User: The target is the head-tail joining protein: MRMKPVHFFALEVVDRDELNNPIYEPVPIGSYKGILTQWSLEEIAVMDREVLETHQKLLTDAPRSVLERAERVEIEGVSYAITDLKKDFRRWRLCHVKADEP

The starting nanobody, numbered sequentially, is: EVQLVESGGGLVQAGGSLRLSCAASGFTGYIYRMDWYRQAPGKQRVVVASIWSFGYEKYSNSVKGRFTISRDNAKNTVYLQMNSLKPEDTAVYYCAARTYDFPTGRYDKYWGQGTQVTVSS

A model of the two together, with the target as the first chain:
Amino acid sequence: MRMKPVHFFALEVVDRDELNNPIYEPVPIGSYKGILTQWSLEEIAVMDREVLETHQKLLTDAPRSVLERAERVEIEGVSYAITDLKKDFRRWRLCHVKADEP
Amino acid sequence: EVQLVESGGGLVQAGGSLRLSCAASGFTGYIYRMDWYRQAPGKQRVVVASIWSFGYEKYSNSVKGRFTISRDNAKNTVYLQMNSLKPEDTAVYYCAARTYDFPTGRYDKYWGQGTQVTVSS
């Protein structure tokens, strides 16, 4: 099973409009290794079906601090929203991600 | 050596279309975003369209609905399709690339030489 480059993006305020509302843009905040993995039978048994059908798991070596800031991750040119940060495993963290609509 | 080379500019009548190209070569950092800017005579250079590495697009209000930015990853090239051109679109159009160096966290920005677009009434 081969880990792939994963590029994390945060939304940063880059300007303000005429009404002083923030204008956000994605900016990269780090690149790490990761892989999209299948749901386990245990997870399938206890998780919301909507989440199982619309989300995927990302196992990554990105630090927790990066994952807490990140709004999105790019994997092989595909953008995913980071929806939940679930577990720490020594070097690895498990996230739930949802692919952006084309 | 880092290069951005624009092409496709020219003279066109109002209501017409042009397609600009920007070929990127020699980059060693991660190109996370590419932009088209324009500079009209006596004005500041302003962004008109941007595209991120993951396909997110952003447009200035003055070109929304008329211009489309796109990219071809195989050719490492970004395009600007300009439709319904107006005399106020007359400017030098510049390609820019924004990079991020993961080891250092450094952001850099690179510019092309520009291509002239002239829209006659």

Expert: All structures and binding outcomes here are computed predictions, not measurements.

User: Binder Tyr32 touches target Phe9 and Pro28, Tyr107 also meets Pro28, and Arg33 and Lys58 pair with target Glu25. Would swapping tyrosine 32 to glutamine, arginine 33 and lysine 58 to histidine, and tyrosine 107 to valine compromise the hold?

Expert: Yes, likely severely. No reliable pose emerges, perhaps because mostly neutral histidines replace salt bridges poorly and two aromatic rings disappear.

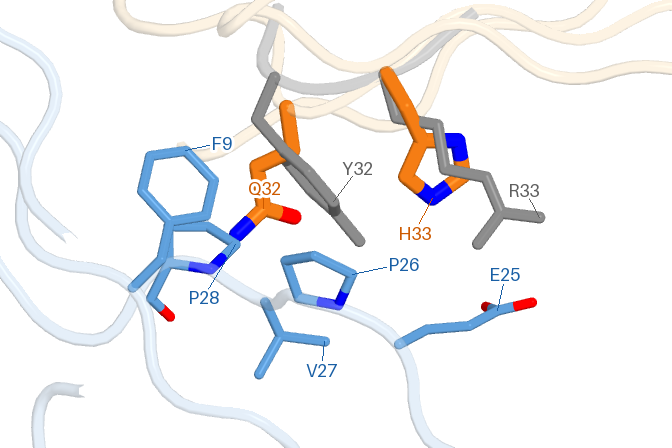
Tyrosine 32 to glutamine and arginine 33 to histidine, overlaid near target Phe9 and Glu25 (old gray, new orange, target blue). Only one of the repeated predictions is pictured each time, with dashes for its possible hydrogen bonds; the text follows the consensus of the predictions, so the two can differ.

User: Binder Trp52 lies against target Glu25 and Pro26, hydrogen-bonding to the latter's backbone. Does swapping both arginine 33 and tryptophan 52 to asparagine retain, exceed or fall short of the binding of the template, our best design so far?

Expert: It falls far short in prediction, with no dependable placement. Asparagine probably replaces neither the charge nor the broad ring.

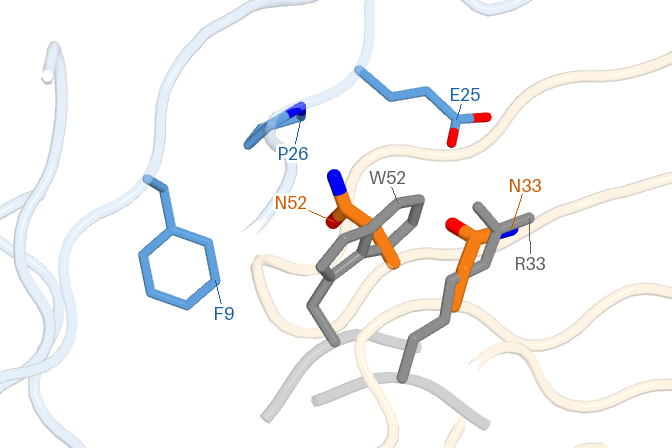
Arginine 33 and tryptophan 52 to asparagine, near target Glu25 and Pro26.

User: Binder Tyr56 touches target Pro26, and Tyr100 covers target Pro28 and Ile29. Is swapping tryptophan 52 and tyrosine 100 to glutamate, with tyrosines 56 and 107 to valine, favourable or unfavourable?

Expert: Strongly unfavourable, as modelled, and the pose is uncertain. Aromatic surface shrinks, and target Glu25 may repel the new Glu52.

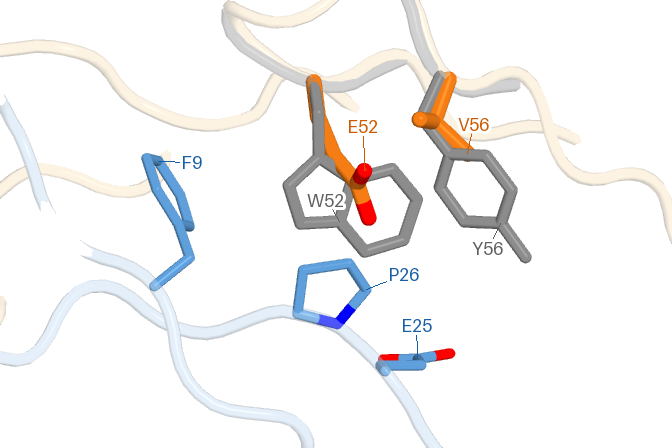
Tryptophan 52 to glutamate and tyrosine 56 to valine, overlaid near target Glu25 and Pro26.

User: Binder Phe54 contacts target Phe9, Pro26 and Ser79; binder Phe102 contacts target His7, Gly30 and Ser31. Would phenylalanine 54 to histidine, tyrosine 100 to phenylalanine, phenylalanine 102 to valine and tyrosine 107 to leucine loosen the hold?

Expert: Yes, likely by a lot. The new contacts are unresolved, but reduced hydrophobic coverage could contribute.

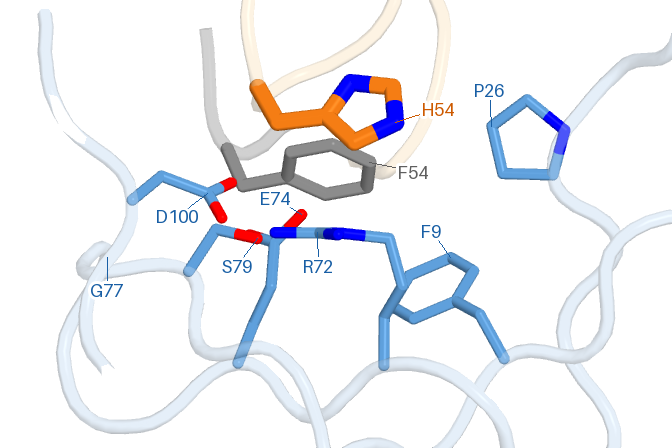
Phenylalanine 54 to histidine, near target Phe9, Pro26 and Ser79.

User: Binder Tyr30 rests on target His7 and Phe9 and hydrogen-bonds to Glu74. How does a variant with tyrosine 30 to threonine, tryptophan 52 to valine, phenylalanine 54 to tryptophan and tyrosine 100 to leucine compare with the template?

Expert: Predicted binding falls far short, without a convincing pose. Losing three rings may matter, though no swap is isolated.

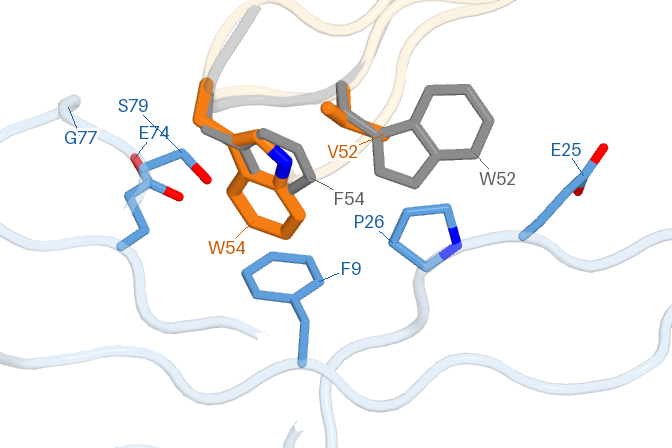
Tryptophan 52 to valine and phenylalanine 54 to tryptophan, overlaid near target Phe9 and Pro26.

User: Binder Trp52 and Lys58 both engage target Glu25. Is tryptophan 52 to methionine with lysine 58 to histidine favourable or unfavourable?

Expert: Unfavourable, in prediction. Met52 still touches target Glu25 and Pro26 but lacks the backbone hydrogen bond, while His58 meets target Ile23. Both salt bridges to Glu25 vanish, plausibly explaining the decline. Elsewhere, binder Tyr30 leaves target His7, and binder Tyr32 trades target Phe9 for Val27.

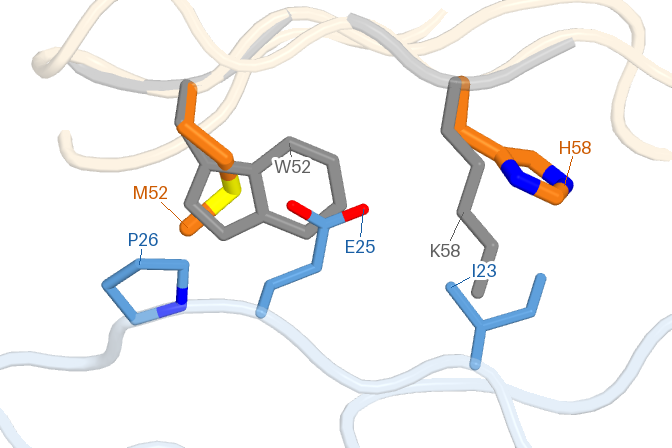
Tryptophan 52 to methionine and lysine 58 to histidine, overlaid near target Ile23, Glu25 and Pro26.

User: Binder Ser53, like Tyr30, hydrogen-bonds to target Glu74. Would tyrosine 30 to isoleucine, serine 53 to aspartate, phenylalanine 54 to histidine and tyrosine 100 to glycine compromise the hold?

Expert: Yes, the expected loss is large, and no clear arrangement emerges. Asp53 may repel Glu74 while the other swaps remove packing surface.

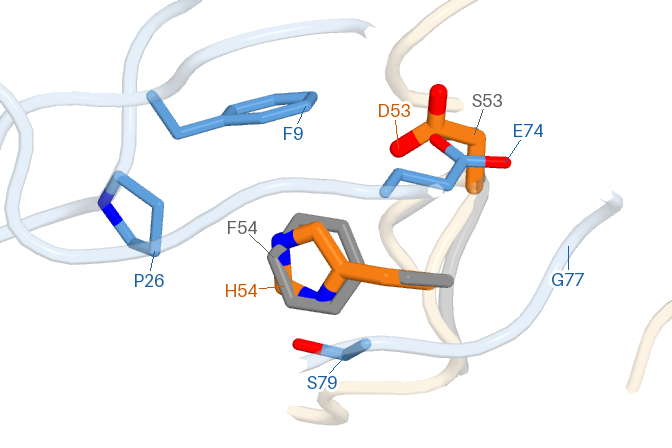
Serine 53 to aspartate and phenylalanine 54 to histidine, overlaid near target Phe9 and Glu74.

User: Arginine 33 to tyrosine and tyrosine 100 to glutamine alter partners of target Glu25 and Pro28, respectively. Does this variant match, exceed or trail the template?

Expert: It trails in predicted binding, with its placement unsettled. Tyrosine cannot form the salt bridge, and glutamine probably covers Pro28 less well.

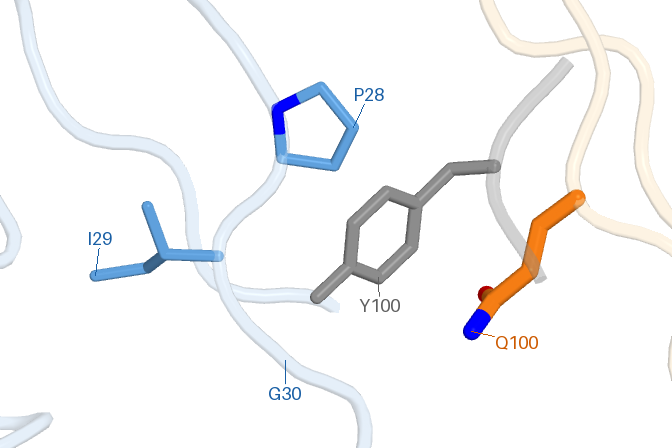
Tyrosine 100 to glutamine, overlaid near target Pro28 and Ile29.

User: Tyrosine 30 to arginine, tyrosine 32 to serine, serine 53 to leucine and lysine 58 to glutamate change residues touching target Phe9, Glu74 and Glu25. Favourable or unfavourable?

Expert: Very unfavourable, as computed, with no trustworthy pose. Phe9 would lose two aromatic neighbours, and Glu25 would face a like charge.

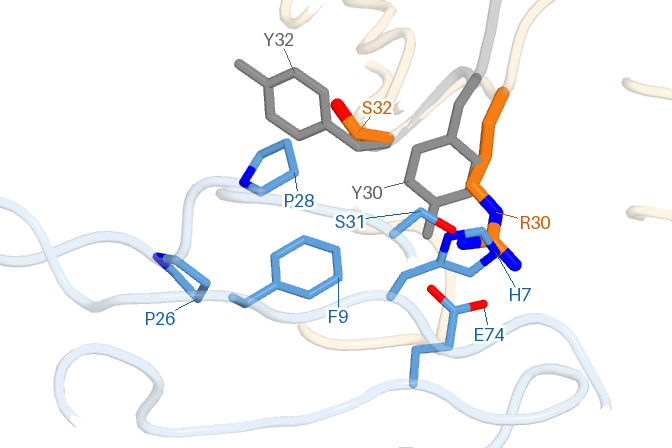
Tyrosine 30 to arginine and tyrosine 32 to serine, overlaid near target His7, Phe9 and Pro28.

User: In CDR3, Tyr100 covers target Pro28 and Ile29, and Phe102 reaches target His7, Gly30 and Ser31. Would tyrosine 100 to phenylalanine with phenylalanine 102 to glutamate weaken the hold?

Expert: Unlikely; the predicted hold stays about the same, and the template stands. Phe100 keeps both contacts and adds target Gly30, while Glu102 loses only His7. Apparently the hydroxyl at 100 and the ring at 102 are dispensable.

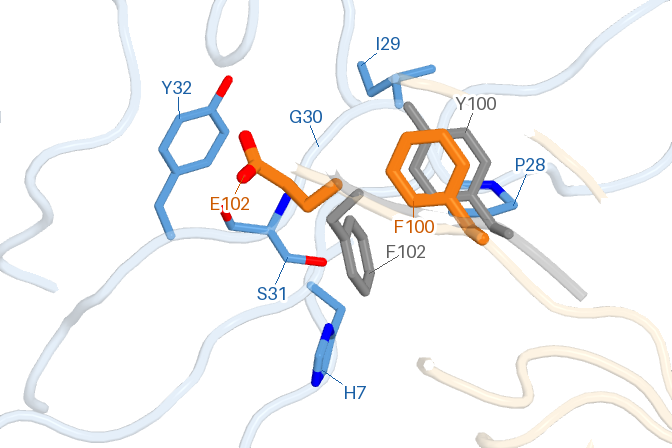
Tyrosine 100 to phenylalanine and phenylalanine 102 to glutamate, near target Pro28, Gly30 and Ser31.

User: Binder Tyr32 and Tyr100 share target Pro28. Does tyrosine 32 to alanine with tyrosine 100 to glutamate retain, exceed or fall short of the template's binding?

Expert: It is predicted to fall far short and cannot be placed reliably. Proline stacks well against aromatic rings, so removing both is plausibly costly.

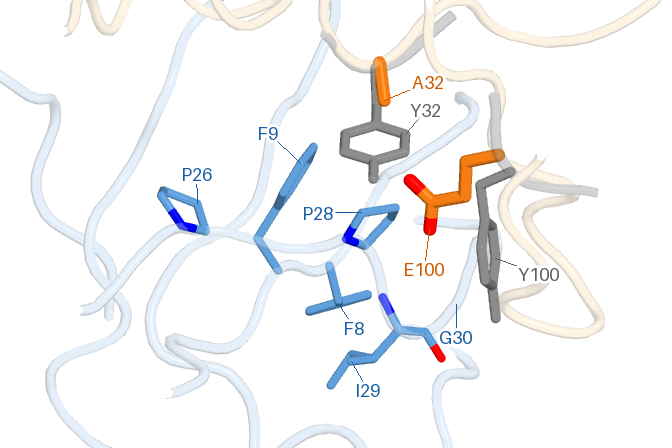
Tyrosine 32 to alanine and tyrosine 100 to glutamate, overlaid near target Phe9 and Pro28.

User: Returning to the partners of target Glu25 and Pro28, is arginine 33 to tyrosine with tyrosine 100 to arginine favourable or unfavourable?

Expert: Heavily unfavourable in the modelling, with contacts undetermined. The drop exceeds that of the Tyr33 variant carrying Gln100, suggesting arginine suits this nonpolar patch even less.

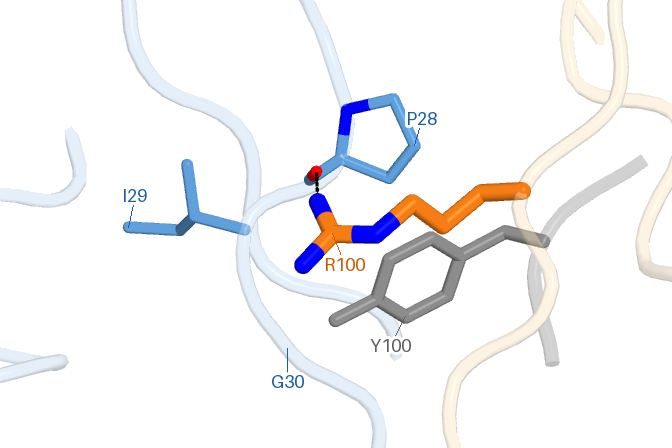
Tyrosine 100 to arginine, near target Pro28 and Ile29.

User: In CDR1, Tyr30 and Tyr32 both touch target Phe9. Would tyrosine 30 to phenylalanine with tyrosine 32 to tryptophan compromise the hold?

Expert: Unlikely; the hold is predicted to tighten, and this becomes the template. Phe30 lies against target His7, Phe9 and Glu74 without the former hydrogen bond. Trp32 keeps target Phe9 and Pro28 and adds Val27. Broader nonpolar coverage may be the reason, though neither swap is tested alone.

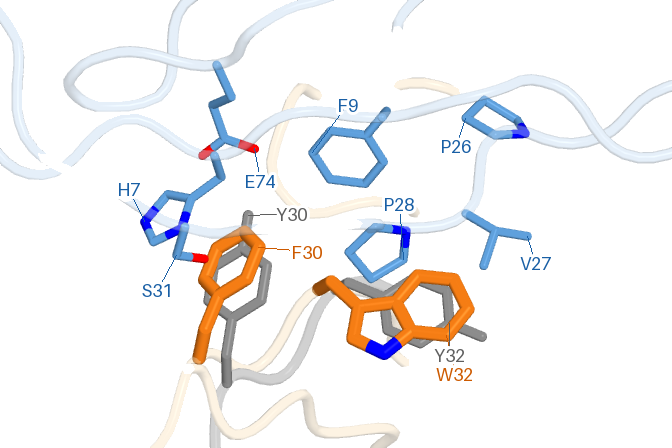
Tyrosine 30 to phenylalanine and tyrosine 32 to tryptophan, near target Phe9, Val27 and Glu74.

User: Now binder Phe54 touches target Phe9, Pro26, Glu74 and Ser79, and Phe102 meets target Ser31 and Tyr32. Binder Tyr100 and Tyr107 hydrogen-bond to the target backbone at Ile29 and Pro28, respectively. Is combining phenylalanine 54 to tryptophan, tyrosine 100 to phenylalanine, phenylalanine 102 to glycine and tyrosine 107 to arginine favourable or unfavourable?

Expert: Favourable, by prediction, and all four enter the template. Arg107 keeps the backbone bond and gains a salt bridge with target Glu12. Trp54 keeps the same neighbours, Phe100 covers target Pro28 through Gly30 without its hydrogen bond, and Gly102 only grazes Ser31. The new charge pair may help, but credit cannot be separated.

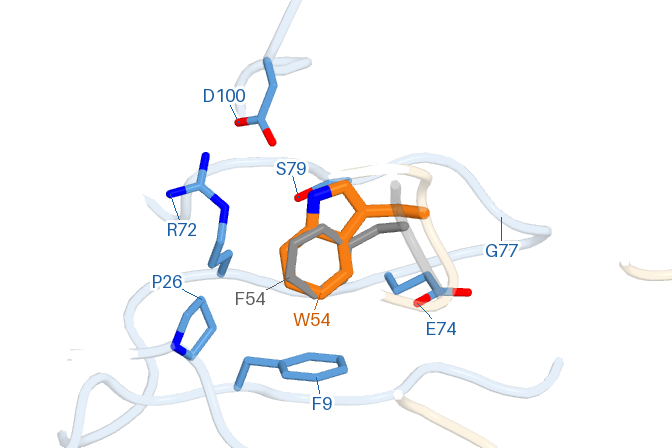
Phenylalanine 54 to tryptophan, near target Phe9, Pro26, Glu74 and Ser79.

User: Tryptophan 32 to leucine, serine 53 to aspartate, lysine 58 to methionine and arginine 107 to tyrosine alter partners of target Phe9, Glu74, Glu25 and Glu12, respectively. How does this compare with the template?

Expert: Expected binding falls far short, with no settled pose. Removing two positive charges and adding a negative one probably suits this acidic surface poorly.

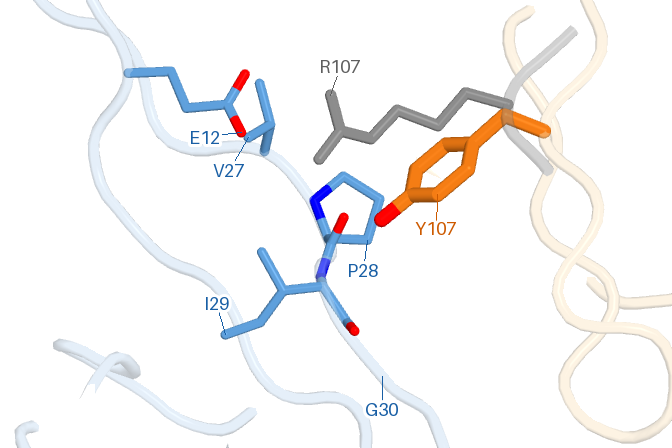
Arginine 107 to tyrosine, overlaid near target Glu12, Val27 and Pro28.

User: Binder Trp32, Arg33 and Ser53 engage target Val27, Glu25 and Glu74, respectively, while Tyr56 just brushes target Pro26. Would tryptophan 32 to tyrosine, arginine 33 to lysine, serine 53 to histidine and tyrosine 56 to phenylalanine compromise the hold?

Expert: Unlikely; the modelled hold is about the same, so the template stays. Tyr32 loses Val27 and Phe56 makes no lasting contact, but Lys33 keeps the salt bridge and His53 both hydrogen-bonds to and rests against Glu74, perhaps compensating.

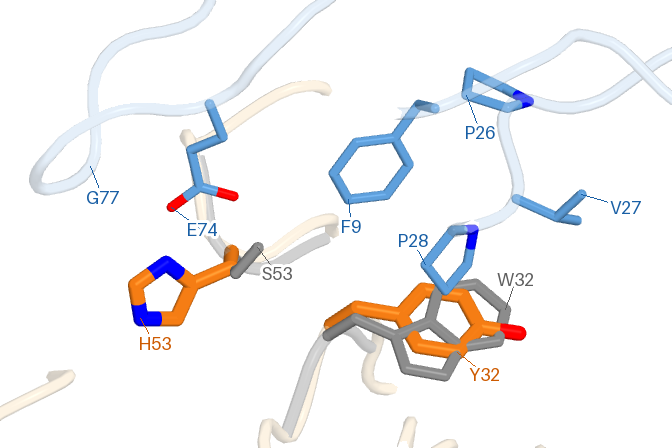
Tryptophan 32 to tyrosine and serine 53 to histidine, near target Phe9, Pro28 and Glu74.

User: Which design is best overall, and what does this target want?

Expert: The design carrying Phe30, Trp32, Trp54, Phe100, Gly102 and Arg107 is predicted to bind far better than the start, with moderate confidence in its interface: EVQLVESGGGLVQAGGSLRLSCAASGFTGFIWRMDWYRQAPGKQRVVVASIWSWGYEKYSNSVKGRFTISRDNAKNTVYLQMNSLKPEDTAVYYCAARTFDGPTGRRDKYWGQGTQVTVSS

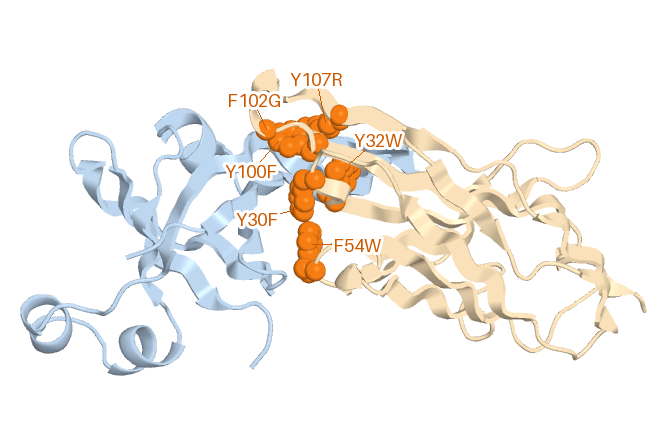
The final complex, with target pale blue, binder pale orange and changed side chains as orange spheres.

The predictions favour aromatic rings at binder positions 30, 32, 52, 54 and 100, covering the target's strands around Phe9 and Pro26 through Ile29. They also favour positive side chains at 33 and 58 for target Glu25, arginine at 107 for target Glu12, and a hydrogen-bond donor at 53 for target Glu74. Binder position 102 looks tolerant, and the hydroxyl at 56 dispensable.

They disfavour replacing the central rings with small or charged residues, removing salt bridges, and placing acids beside the target's glutamates. Because every variant combines swaps, these preferences at single positions remain inferences.